# Stepwise edits to a minibinder against a Palleronia Hpt domain-containing protein

Target, an Hpt domain-containing protein from Palleronia: MTGESDLLNLETVALLQREFAPAVLAELVDLFAVEAAPILAQIDSGHDPSAADFHSLRGAALALGLTGVAAAAQSCEERIAAGRPAQMGRLRGLIDRSVAALCDRIGADQTRKSASVSSSVMSR

Starting binder: MSRRERVRRLIEEYVRENPEYADEPERFSRLFAGEDLSPEERAEIEREIRESPNSVPWNALWFFHKPP

Predicted starting complex, target first:
Amino acid sequence: MTGESDLLNLETVALLQREFAPAVLAELVDLFAVEAAPILAQIDSGHDPSAADFHSLRGAALALGLTGVAAAAQSCEERIAAGRPAQMGRLRGLIDRSVAALCDRIGADQTRKSASVSSSVMSR
Amino acid sequence: MSRRERVRRLIEEYVRENPEYADEPERFSRLFAGEDLSPEERAEIEREIRESPNSVPWNALWFFHKPP
């Protein structure tokens, strides 16, 4: 079990969940996954992504409150800048777990909001 | 569909669901209508987002909309 506060900025995620319908936030998570995919592919093939790639990943992670990913991406960026290998199995695991955790929160919110709508209005 | 088109639809949905931000679409329609934003225009939009009471959701929408 990994603490959610280690993976997610809960204040940011709560604001996103308050302001976005669950389907919209799920689309943003998919956009993050698309952003991360080429970086993960480079890692899986044994290549280090560029510092610019890590900088971009950090920005995407911060936008969605993925605190663990953002911190790991910053560390990888700094390592590449120092001439050290950036490839970290930790980063891949953090991405996978952080996306799953955010998807779990979206799913729970969607169920709760759907139950509220069902008690007021039947739309199915 | 392109990333930009996906995000445009999300912004439209966000504005539809949040009528208190009705004037926000005009601020961002310049973004959607313009294919070439100057660095100054981008900085102005980012400043407006940062100063907005709903800065967190707008920052997320803007991040994925802006060119790489």

All structures and binding effects described here are computed predictions that would need to be confirmed by experiment.

## 1. E13F+L61N

With E13F+L61N, predicted affinity falls far below that of the starting binder, which remains the template (the best design so far). In the template, Glu13 in helix 1 lies against target Val24, and Leu61 in helix 4 against target Phe20. The variant has no reliable bound model. Polar asparagine may cover Phe20 poorly, though the bulk of Phe13 could also contribute.

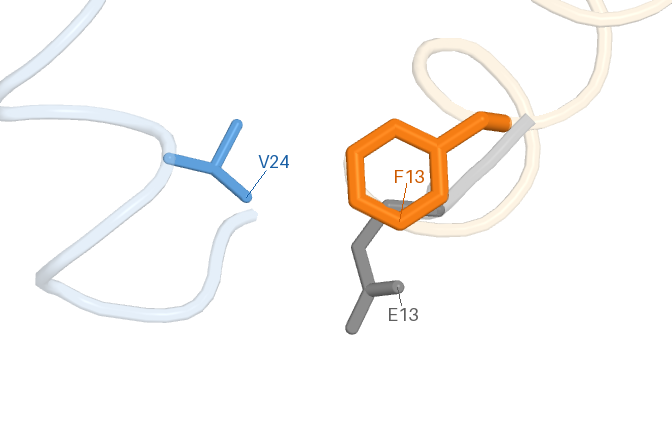
E13F beside target Val24, overlaid on the template's pose, with the old side chain gray, the new one orange and target residues blue. Here and below, any dashes link polar atoms that lie close in one sampled model; only those that persist from model to model count as bonds in the text.

## 2. R6M+F64W

R6M+F64W is predicted to diminish binding sharply. Binder Arg6 forms salt bridges with target Glu27 and Asp30, which methionine cannot make. Binder Phe64, in helix 4, sits against target Leu31, Phe32, Ala60 and Leu64, where tryptophan may be too large. No dependable pose emerges to distinguish these explanations.

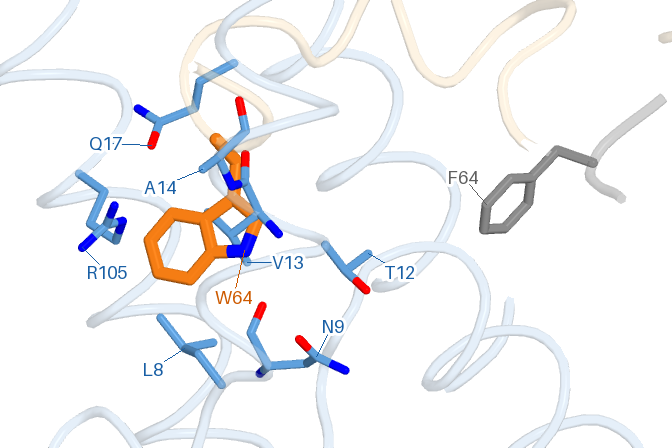
F64W overlaid on the template's pose, with target residues including Leu8, Thr12 and Val13.

## 3. R3V+F64E

Predicted binding is much weaker for R3V+F64E, and its placement is uncertain. Binder Arg3, in helix 1, rests on target Leu31 and pairs with target Glu35. Valine lacks that reach and charge, while Glu64 would bring a carboxylate into a hydrophobic patch. Either could be costly.

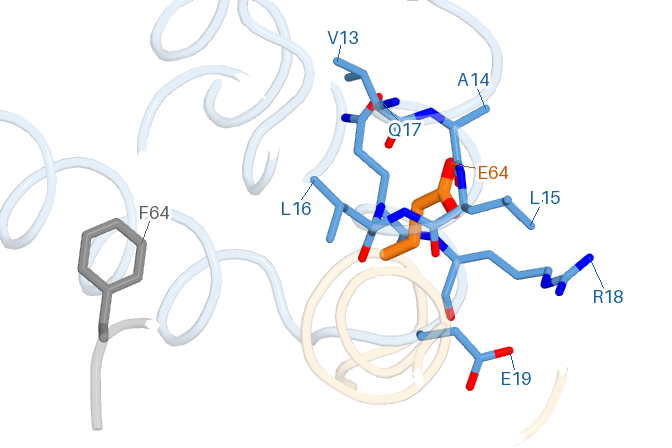
F64E overlaid on the template's pose, with target residues Val13 through Glu19.

## 4. R3W+A60I

R3W+A60I is expected to hurt considerably, leaving no convincing complex. Tryptophan cannot replace the Arg3 salt bridge. Binder Ala60, in helix 4, only grazes target Leu16, Leu28, Ala63 and Leu64, but that need not mean there is room for isoleucine.

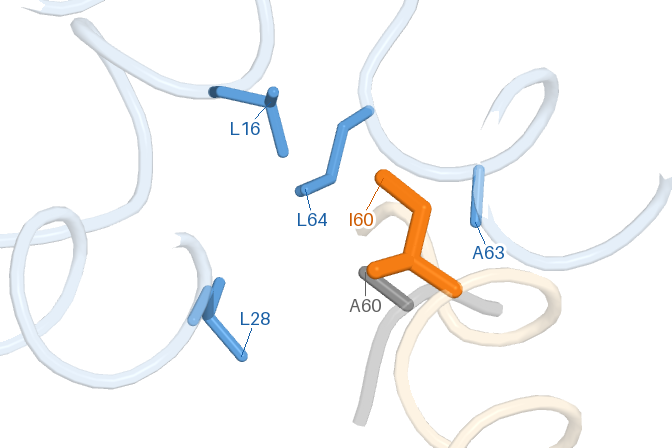
A60I near target Leu16, Leu28, Ala63 and Leu64.

## 5. R6T+E13Q+Y14E

Predicted affinity is far lower with R6T+E13Q+Y14E, which cannot be placed reliably. All three edits lie in helix 1. Threonine gives up the charge of Arg6, and glutamine neutralizes Glu13. Binder Tyr14 hydrogen-bonds to target Glu19 and covers target Phe20, whereas a glutamate there might repel Glu19.

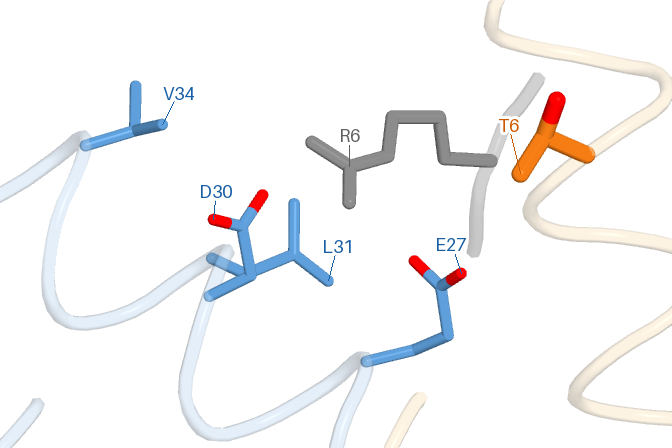
R6T overlaid on the template's pose, near target Glu27, Asp30 and Leu31.

## 6. L10E+E13A+V56K

For L10E+E13A+V56K, predicted affinity drops steeply and no clear binding mode remains. Binder Leu10, in helix 1, meets target Val24, Glu27 and Leu28, and binder Val56, in helix 4, meets target Leu15 and Leu16. Charges probably suit these largely nonpolar sites poorly, and Ala13 offers Val24 less surface.

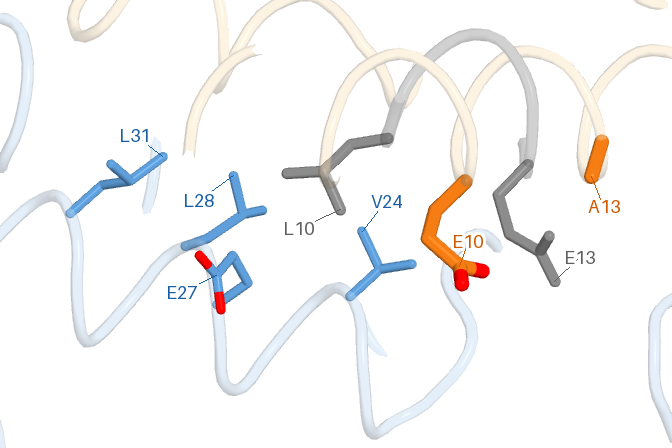
L10E and E13A near target Val24, Glu27 and Leu28.

## 7. P57A+F63Q+P67S

P57A+F63Q+P67S is predicted to boost binding and becomes the template. In helix 4, Ala57 keeps the proline's contacts with target Glu19 and Phe20, and Gln63 keeps the phenylalanine's with target Gly59, Ala60 and Ala63. In the terminal loop, Pro67 had no lasting contact, but Ser67 hydrogen-bonds to target Glu35. Binder Phe64 also gains target Leu28. These additions may explain the gain, though no edit is isolated.

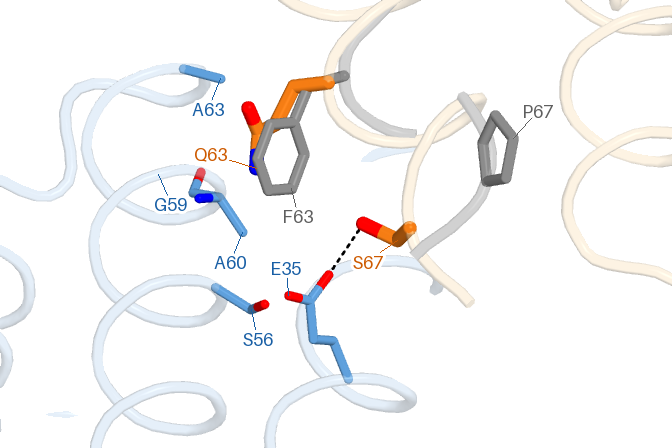
F63Q and P67S with target Glu35, Gly59, Ala60 and Ala63.

## 8. R3Y+P53T+Q63V

R3Y+P53T+Q63V makes predicted binding much weaker, with no trustworthy pose. Template Arg3 pairs with target Glu35 and hydrogen-bonds to the backbone of target Leu31, and tyrosine cannot supply its charge. Loop residue Pro53 only brushes target Arg18. Valine, being β-branched, may fit helix 4 less well than Gln63.

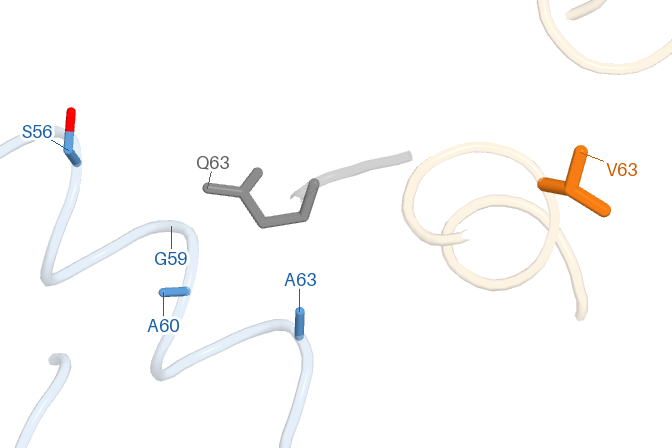
Q63V overlaid on the template's pose, near target Gly59, Ala60 and Ala63.

## 9. L10V+N54E+L61F

Predicted affinity falls heavily with L10V+N54E+L61F, and the bound arrangement is unresolved. Binder Val10 may not reach target Leu28 as leucine does, and binder Phe61 could crowd target Phe20. Loop residue Asn54 lies just within reach of target Glu19, so a glutamate might add repulsion.

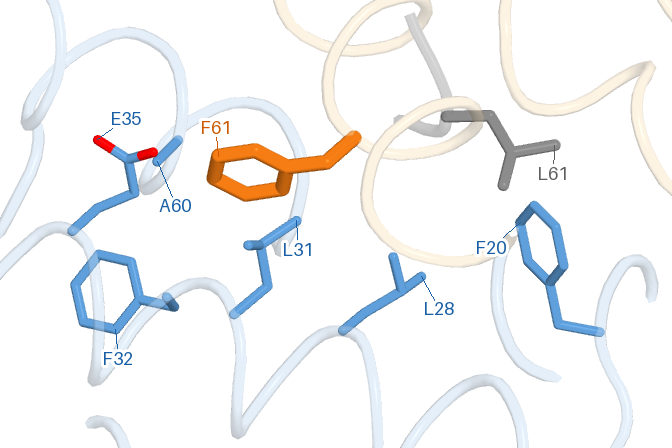
L61F with target residues including Phe20, Leu28 and Leu31.

## 10. E13D+S67N

E13D+S67N is expected to hurt binding. Binder Asn67 preserves the serine's hydrogen bond to target Glu35, but the shorter Asp13 hardly reaches target Val24. That lost packing is the more visible explanation, although neither edit is tested alone.

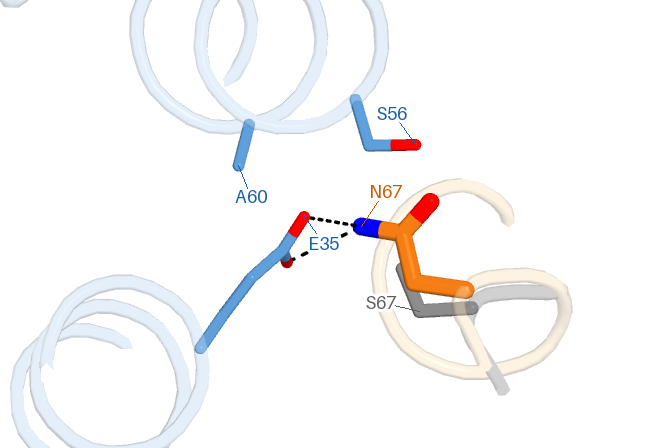
S67N with target Glu35, Ser56 and Ala60.

## 11. E35G+F64L

Predicted affinity is essentially unchanged by E35G+F64L, so the template stays. Binder loop position 35 makes no lasting target contact as either residue. Binder Leu64 retains the phenylalanine's packing against target Leu28, Leu31, Phe32 and Leu64, losing Ala60. The patch apparently does not require an aromatic ring.

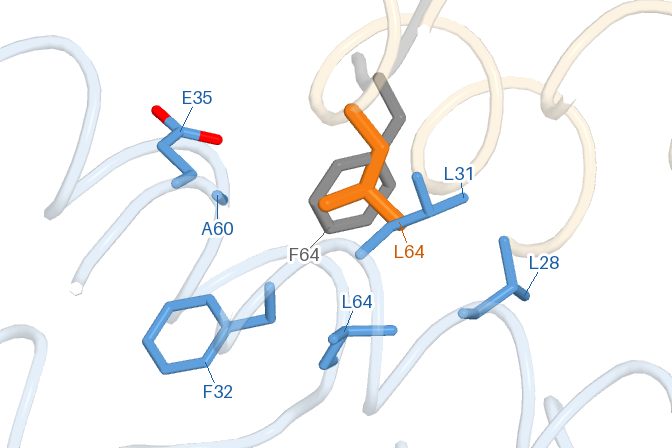
F64L among target Leu28, Leu31, Phe32, Ala60 and Leu64.

## 12. R6K+L10F+F64L

With R6K+L10F+F64L, predicted affinity is much lower and no reliable complex forms. Because variant 11 tolerates F64L, the helix 1 edits are likelier causes. Lysine keeps the charge of Arg6 but may bridge target Glu27 and Asp30 less well, and Phe10 may be too bulky beside target Val24 and Leu28.

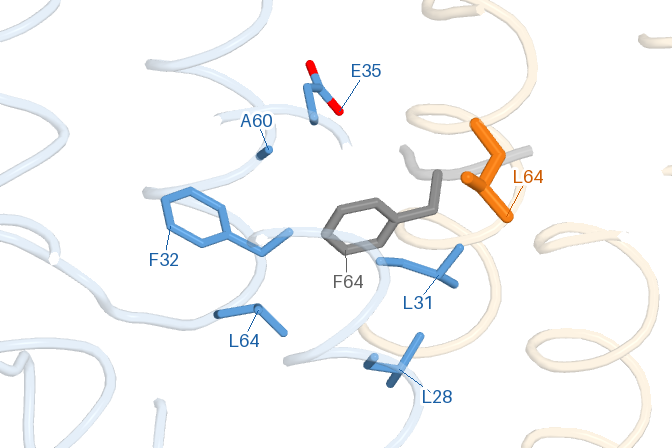
F64L overlaid on the template's pose, near target Leu28, Leu31 and Phe32.

## 13. N54Q+V56L

N54Q+V56L is predicted to diminish binding. Both binder side chains lengthen, yet Gln54 still only skims target Glu19, and Leu56 meets target Leu15 and Leu16 as valine did. The contacts do not explain the decline.

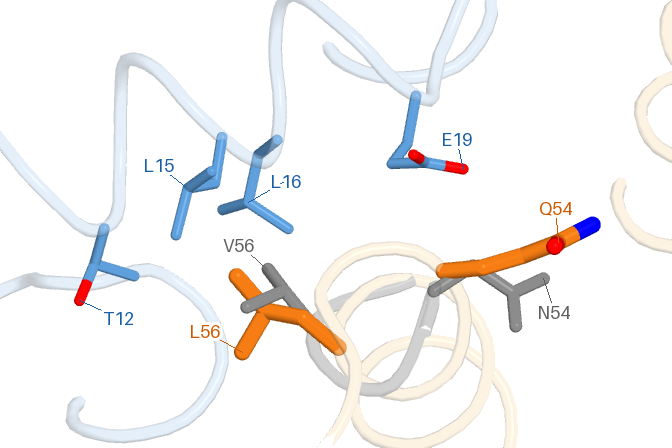
V56L and N54Q near target Leu15, Leu16 and Glu19.

## 14. E17Q+F64L

Predicted affinity rises with E17Q+F64L, which becomes the template. In helix 1, Glu17 lightly touched target Ala21 and Val24, and Gln17 grazes only Ala21. Binder Leu64 packs as in variant 11. Binder Ser67 now also rests against target Glu35, while binder Asn18 loses a hydrogen bond to the backbone of target Glu19. Removing a negative charge near an acidic surface may help, but variant 11 also carries E35G, so the comparison does not isolate E17Q.

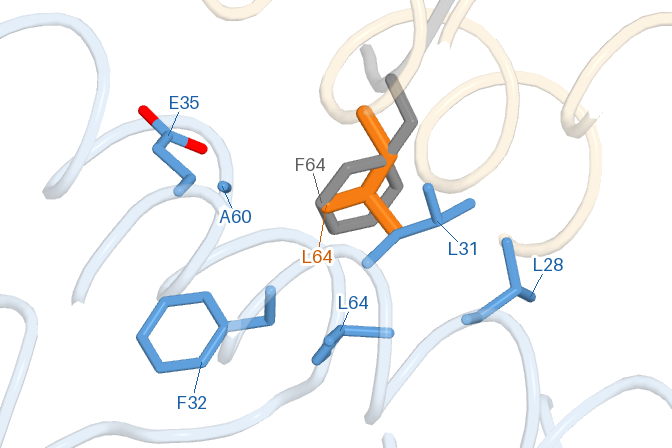
F64L beside target Leu28, Leu31, Phe32 and Leu64.

## 15. R6V+S67Y

Predicted binding is far weaker for R6V+S67Y, whose pose is uncertain. Binder Val6 cannot form salt bridges with target Glu27 and Asp30. Tyr67 keeps a hydroxyl, but its ring would hold that group well beyond where serine meets target Glu35.

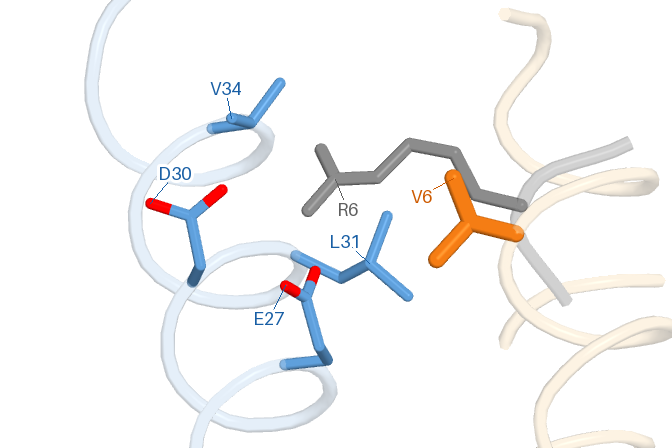
R6V overlaid on the template's pose, near target Glu27, Asp30 and Leu31.

## 16. Y14L+R16E+Q17E

Y14L+R16E+Q17E is expected to hurt greatly. Binder Leu14 loses the tyrosine's hydrogen bond to target Glu19 and scarcely touches Glu19 or Phe20. Binder position 16 stays out of steady contact, Glu17 loses target Ala21, and binder Leu64 parts from target Leu64. Losing the tyrosine plausibly matters, as may the added negative charge.

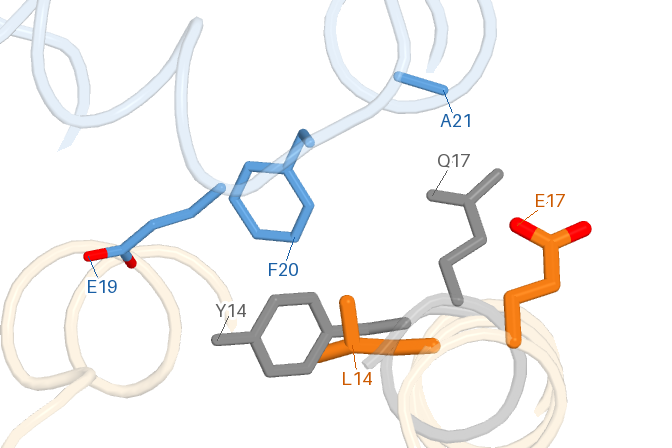
Y14L and Q17E near target Glu19, Phe20 and Ala21.

## 17. N18R+P25G

Predicted affinity is higher with N18R+P25G, and both edits are kept. Binder loop residue Asn18 made only glancing contact with target Glu19. Its replacement forms a salt bridge with Glu19 and a hydrogen bond to the backbone of target Arg18. Binder Gln17 also gains a hydrogen bond to the backbone of target Ala21. Position 25, in helix 2, has no steady contact before or after. The new polar bonds probably help, though an indirect effect of glycine is possible.

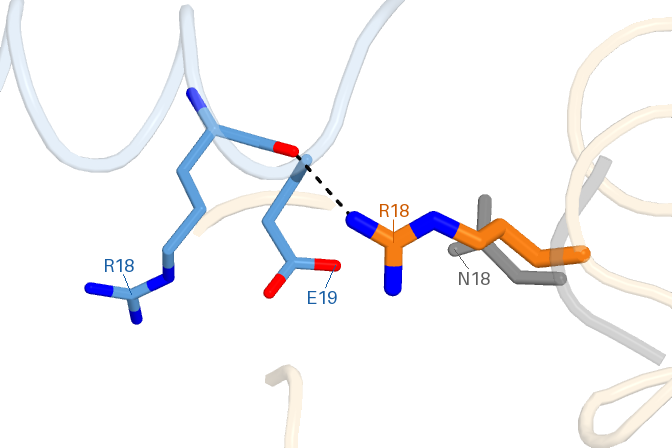
N18R with target Arg18 and Glu19.

## What the predictions favor

Variant 17 is the best design overall, with a confidently modelled interface and predicted binding far stronger than at the start. It carries E17Q+N18R+P25G+P57A+F63Q+F64L+P67S.

Final binder: MSRRERVRRLIEEYVRQRPEYADEGERFSRLFAGEDLSPEERAEIEREIRESPNSVAWNALWQLHKSP

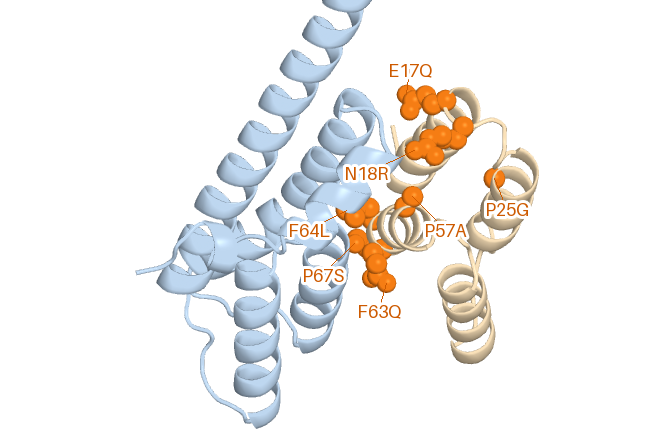
The final complex, with the target pale blue, the binder pale orange and side chains that differ from the start as orange spheres.

The predictions favor a hydrophobic center of moderately sized side chains. Binder Leu10 covers target Val24 and Leu28, Val56 covers Leu15 and Leu16, and Ala57 and Leu61 meet Phe20. Leucine or phenylalanine at binder position 64 fits against target Leu28, Leu31 and Phe32. Binder Glu13 has the length to reach target Val24, and Gln63 suffices over target Gly59 and Ala63.

Around this center, the models favor positive charges and hydrogen-bond donors. Binder Arg6 pairs with target Glu27 and Asp30, Tyr14 and Arg18 engage target Glu19, and Ser67 bonds to target Glu35. Binder Arg3 and Gln17 reach the target backbone at Leu31 and Ala21, respectively.

The predictions argue against replacing Arg3, Arg6 or Tyr14, putting charge or extra bulk into the hydrophobic center, and adding acids near target Glu19. Because every variant combines edits, these preferences are inferences rather than isolated effects.